Worked Problems in Binder Design: A Metallopeptidase Family Protein from Clostridia

Phe26 is the only aromatic residue in the site studied here. It belongs to the helical part of the target's site, which also presents Ile7, Leu11, Leu14, Asn15, Glu19 and Gly23. Beside these helices runs a greasy strand, Ile33 to Leu36, and a loop carries the positive charges of Arg27, Arg28 and Lys31. The target is a metallopeptidase family protein from Clostridia, and the binder is a 66-residue miniprotein. Every structure and every outcome below is computed; nothing has been measured in a laboratory.

Target sequence: MDAFPSINEILEILNEIAEEIPGEFFRRLNKGIILLPDYKLHKNSKDPNKLYVMGEYSSDITGRQIRIYYGSLKKVYHDMPLEILKVKLKDVLLHEFTHHLESLAGENNLEIKDATALAKYMENDF
Starting binder sequence: EPKHYIFRRGVRLEVDGRRIRLYVNGEPVDPDDYLARLAAEGERDPEAAELYESFRDVLEELRRRQ

The binder lays its first strand (residues 3 to 8) along the target's strand, and its second helix reaches the charged loop. Each trial applies one or two mutations to the parent, the best design so far. In the shorthand used here, P2W means that binder Pro2 becomes Trp.

1. What is the binding outcome of P2W together with R8Q?
Result: A large reduction is predicted, so the parent is unchanged. Binder Pro2, in the leading loop, only grazes target Pro37. Binder Arg8, at the end of the first strand, lies against target Gly23 and Phe26. With both mutations the model gives no trustworthy placement, so the new contacts cannot be read. Glutamine is shorter than arginine and may cover Phe26 less well, but the trial does not separate the two mutations.

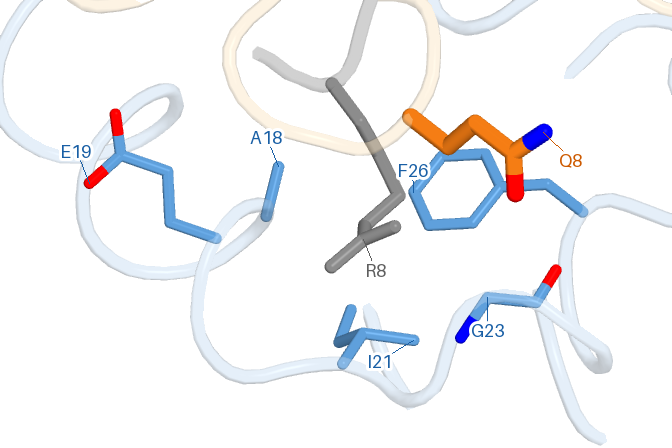
Close-up of R8Q, with the old side chain in gray, the new one in orange and target residues including Gly23 and Phe26 in blue. Here and below, any dashes link polar atoms that lie close in one sampled model; the description keeps to bonds found in a majority of the models.

2. After R8Y, does the binder bind the target more or less avidly?
Result: Apparently neither; predicted binding looks unchanged, and the parent keeps Arg8. Tyr8 rests on the same target residues, Gly23 and Phe26. Binder Phe7 gains contact with target Lys31 and Gly32, while the backbones of binder Arg9 and Gly10 lose their hydrogen bonds to target Glu19, and binder Asp57 leaves target Asn30. A large aromatic side chain can probably cover Phe26 about as well as arginine does.

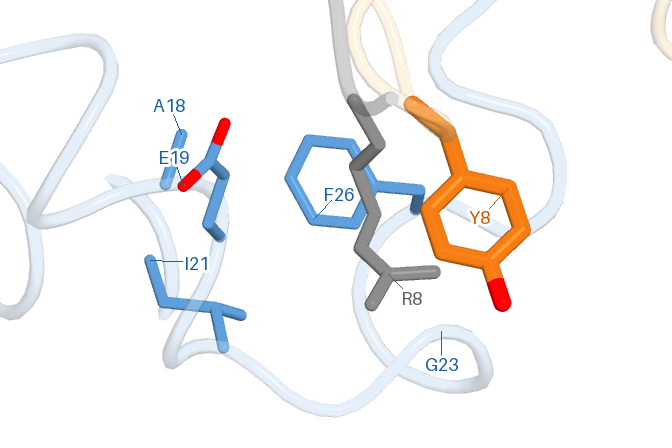
Close-up of R8Y, with target residues including Glu19, Gly23 and Phe26.

3. Could you give a verdict on Y5I: a help, a hindrance, or neither for binding the target?
Result: A help, by a plain predicted margin, and Ile5 joins the parent. Residue 5 lies mid-strand in the binder and packs on target Ile34 both before and after. Isoleucine probably suits this spot because it sets one aliphatic side chain against another. Other contacts shift too: the side chains of binder Glu50 and Arg8 now hydrogen-bond to the backbones of target Arg28 and Gly23, while binder Ile6 loses its packing on target Ile33.

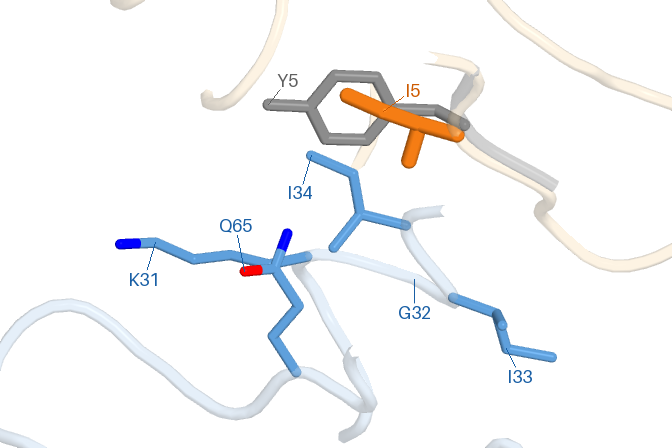
Close-up of Y5I, with target residues including Ile33 and Ile34.

4. Does the binder bind the target better with R12N?
Result: Yes, much better by prediction, and Asn12 is carried forward. Arg12, on the binder's second strand, packs on target Leu11. Asn12 instead makes a hydrogen bond to target Asn15. The gain comes even though a salt bridge between binder Glu61 and target Lys31 disappears. A short polar side chain probably matches the polar Asn15 better than a long charged one lying on a leucine.

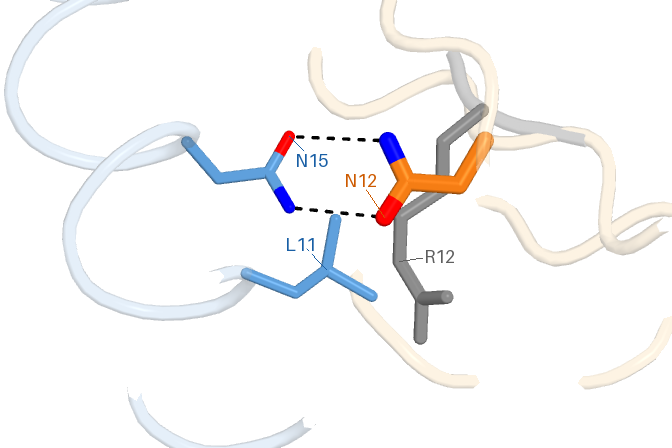
Close-up of R12N, with target residues Leu11 and Asn15.

5. Could you advise whether R8L with R9D weakens or strengthens the grip of this binder on the target?
Result: It weakens it greatly, the model expects, and both arginines stay. In the parent, binder Arg8 packs on target Phe26, while Arg9, in the loop that follows, has no steady contact. The double mutant has no reliable modelled pose. One likely problem is that Asp9 brings a negative charge close to target Glu19, but the share owed to R8L is unknown.

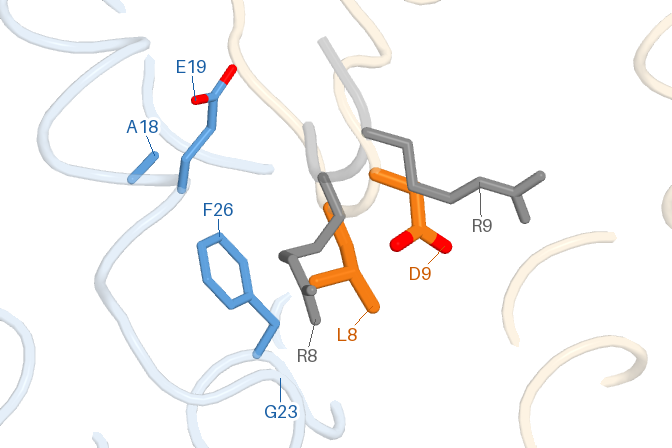
Close-up of R8L and R9D, with target residues including Glu19 and Phe26.

6. Weaker or stronger: the binder with I6L?
Result: Neither, by prediction, so the parent keeps Ile6. This strand residue packs on target Leu11, Leu14 and Ile33 and pairs with Ile33 backbone to backbone. Leu6 keeps all of that and also touches target Asn15, while binder Arg8 regains contact with target Gly23. Leucine and isoleucine are equal in size and equally greasy, which probably explains the tie.

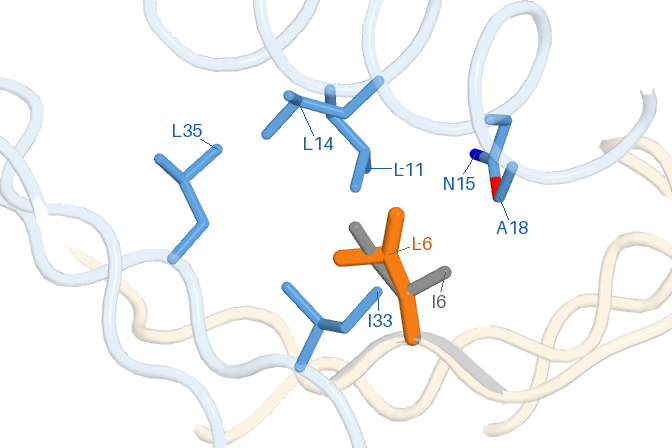
Close-up of I6L, with target residues including Leu11, Leu14 and Ile33.

7. What is the binding outcome of H4F together with A48V?
Result: An improvement, plain in size and predicted only; both mutations enter the parent. Binder His4, on the first strand, packs on target Ile7 and Leu11 and pairs through its backbone with target Leu35. Phe4 keeps these contacts and adds side-chain packing on Leu35. Residue 48, on the binder's second helix, has no steady target contact either way. The greasier ring at position 4 is the likelier source of the gain, though the pair is not separated here.

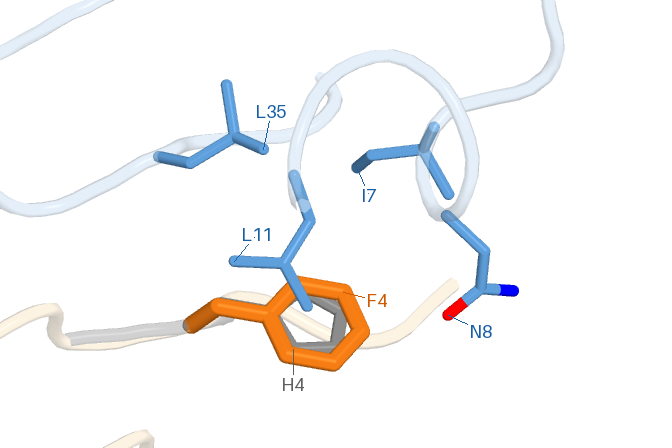
Close-up of H4F, with target residues Ile7, Asn8, Leu11 and Leu35.

8. After F4I, does the binder bind the target more or less avidly?
Result: Much less avidly, according to the prediction, so Phe4 stays. Ile4 still packs on target Leu11 and keeps the backbone pairing with Leu35, but its side chain no longer packs on Ile7 or Leu35. Isoleucine is greasy too, so the missing piece is probably the size and breadth of the aromatic ring.

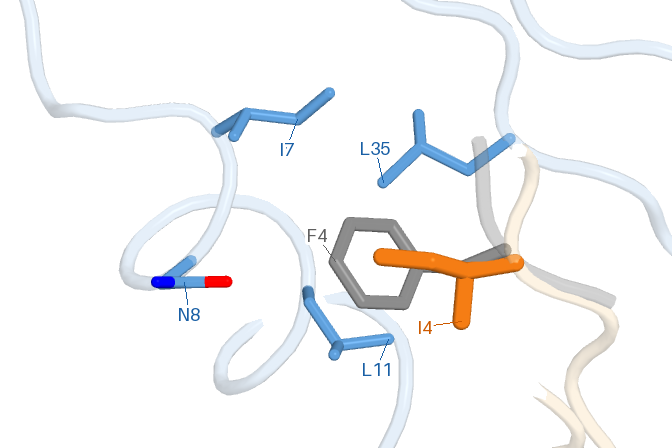
Close-up of F4I, with target residues Ile7, Asn8, Leu11 and Leu35.

9. Could you give a verdict on F4Y with I5Q: a help, a hindrance, or neither?
Result: A hindrance, and a large one by prediction; the parent stands. The contacts alone do not explain it. Tyr4 keeps the packing of Phe4 and adds a hydrogen bond to target Asn8. Gln5 still packs on target Ile34 and hydrogen-bonds to the backbone of Lys31. Binder Arg9 even forms a salt bridge with target Glu19. Among the losses are Arg8 on Gly23 and Asn12 on Leu11. A polar side chain against Ile34 may be costly, but the trial leaves the two mutations tied together.

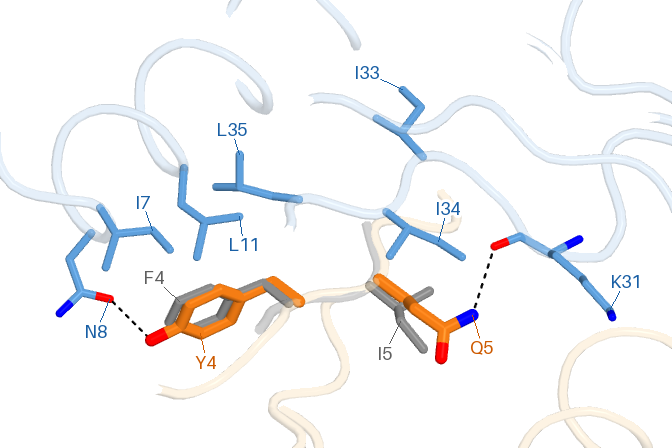
Close-up of F4Y and I5Q, with target residues including Ile7, Asn8, Lys31 and Ile34.

10. Does the binder bind the target better with P2A and E50R?
Result: No, far worse by prediction, and neither mutation is kept. Ala2 grazes target Ile7 and Pro37 just as Pro2 does. Glu50, on the binder's second helix, packs on target Arg27 and hydrogen-bonds to the backbone of Arg28; Arg50 only brushes Arg27. Putting a positive charge beside two target arginines is the likely fault, though P2A is not cleared. A new salt bridge from binder Arg9 to target Glu19 does not rescue the design.

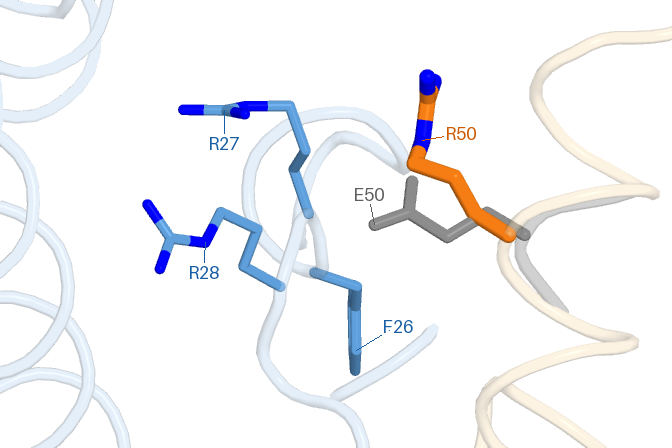
Close-up of E50R, with target residues Phe26, Arg27 and Arg28.

11. Could you advise whether S54E weakens or strengthens the grip of this binder on the target?
Result: It is predicted to weaken it greatly, so Ser54 remains. This residue, one helical turn after Glu50, packs on target Asn30. Glu54 makes only slight contact with target Phe26, Leu29 and Asn30, and binder Glu50 loses its contacts with Arg27 and Arg28. The larger side chain probably crowds a place that suits a small one.

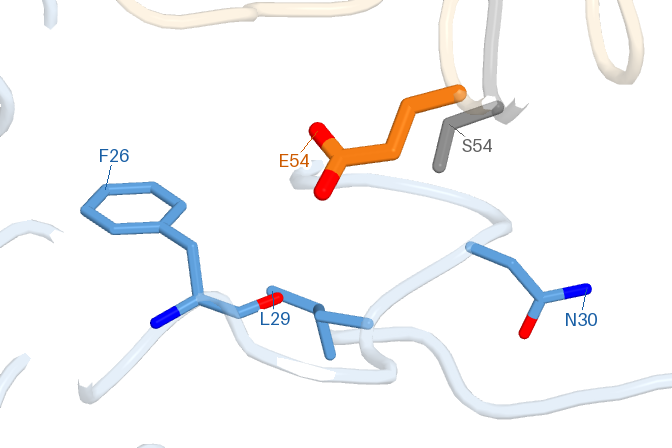
Close-up of S54E, with target residues Phe26, Leu29 and Asn30.

12. Weaker or stronger: the binder with P2K and F7T?
Result: Much weaker, in the model's estimate, and the parent is retained. Both original residues make only light contact: binder Pro2 with target Ile7 and Pro37, and binder Phe7, on the first strand, with target Asn30 and Gly32. The double mutant has no dependable pose, so its contacts explain nothing. Threonine may give up useful greasy surface at position 7, but P2K could be equally to blame.

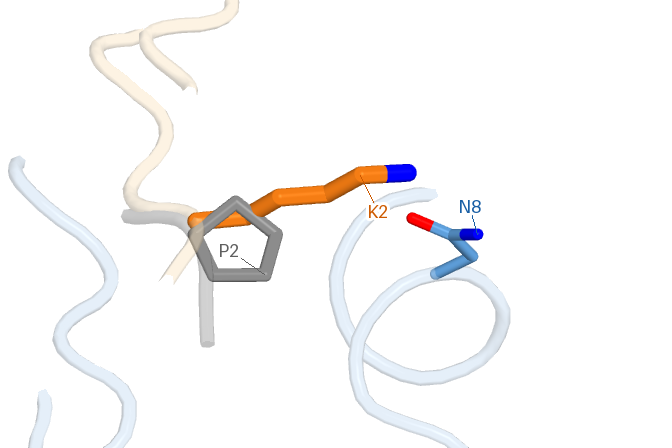
Close-up of P2K, with target residue Asn8.

13. What is the binding outcome of F4Y together with R9G?
Result: No meaningful shift is predicted, so the parent keeps Phe4 and Arg9. Tyr4 again packs on target Ile7, Leu11 and Leu35 and hydrogen-bonds to Asn8. Gly9 keeps the hydrogen bond from the binder's backbone to target Glu19, a contact that never needed the arginine side chain. Tyrosine probably passes because it keeps the aromatic ring. That makes I5Q the stronger suspect in trial 9, without proving it.

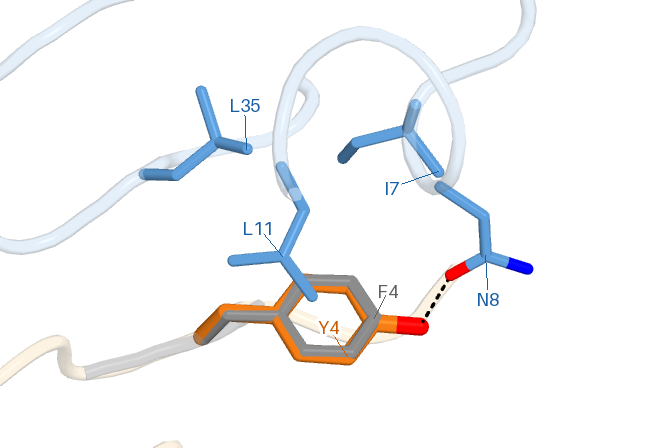
Close-up of F4Y, with target residues Ile7, Asn8, Leu11 and Leu35.

14. After F4E and I6L, does the binder bind the target more or less avidly?
Result: Far less avidly, the prediction says, and the parent is unchanged. No credible pose remains to show what Glu4 and Leu6 touch. I6L alone made no difference in an earlier parent, so suspicion falls on F4E: a negative charge is a poor match for target Ile7, Leu11 and Leu35. The parent has changed since that earlier trial, so this remains an inference.

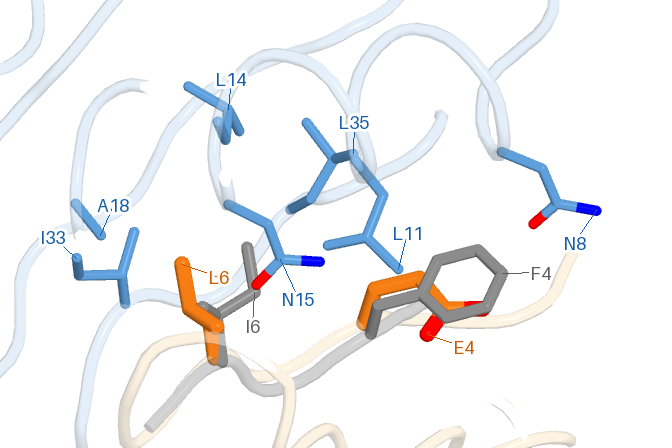
Close-up of I6L and F4E, with target residues including Leu11, Leu14, Ile33 and Leu35.

15. Could you give a verdict on I6V: a help, a hindrance, or neither?
Result: A hindrance, of plain size and by prediction, so Ile6 stays. Val6 keeps the backbone pairing with target Ile33 but loses the packing on Leu11, Leu14 and Ile33. Valine is one carbon smaller than isoleucine and probably does not fill the space. New contacts from binder Arg9 to target Glu19 and from the Gly10 backbone to Asn15 do not make up for it.

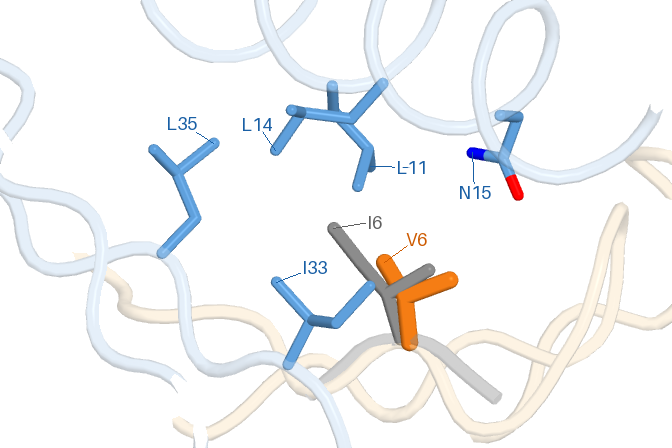
Close-up of I6V, with target residues including Leu11, Leu14 and Ile33.

16. Does the binder bind the target better with I5G and V58T?
Result: No, much worse by prediction, and the parent keeps both residues. Binder Ile5 packs on target Ile34, and binder Val58, on the second helix, packs on target Lys31. The model finds no convincing pose for the double mutant. Glycine has no side chain to set against Ile34, which is a likely cause, but V58T is not tested alone.

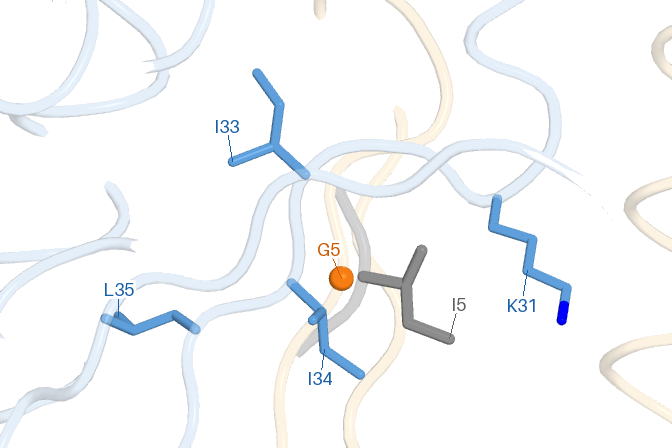
Close-up of I5G, with target residues including Ile33 and Ile34.

The best design is therefore the one that emerges from trial 7, which carries H4F, Y5I, R12N and A48V. It is predicted to bind far better than the start.

Final binder sequence: EPKFIIFRRGVNLEVDGRRIRLYVNGEPVDPDDYLARLAAEGERDPEVAELYESFRDVLEELRRRQ

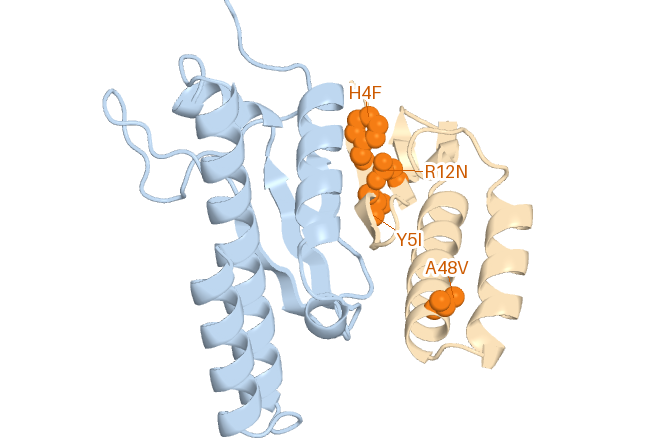
The whole final complex, with the target in pale blue, the binder in pale orange and the side chains that differ from the start as orange spheres.

What does this target want from a binder? The predictions favor a greasy first strand. Position 4 needs an aromatic ring over target Ile7, Leu11 and Leu35: phenylalanine serves, tyrosine appears tolerable, and isoleucine falls short. Position 5 favors isoleucine against Ile34; glutamine and glycine appear only in losing pairs. Position 6 needs the full size of isoleucine or leucine, since valine is too small.

Around that core, position 8 should cover Phe26 and Gly23, with arginine or tyrosine. Position 12 favors a small polar asparagine near Asn15. On the second helix, Glu50 suits the arginine-rich loop and Ser54 suits the space beside Asn30.

Avoid glutamate at position 54, where bulk is the likely problem. Be wary, with less certainty because the evidence comes from paired mutations, of a negative charge at position 4 or 9, a positive charge at position 50, and changes to Phe7 or Val58. An extra hydrogen bond or salt bridge is no guarantee either: several designs gain one and are still predicted to bind worse.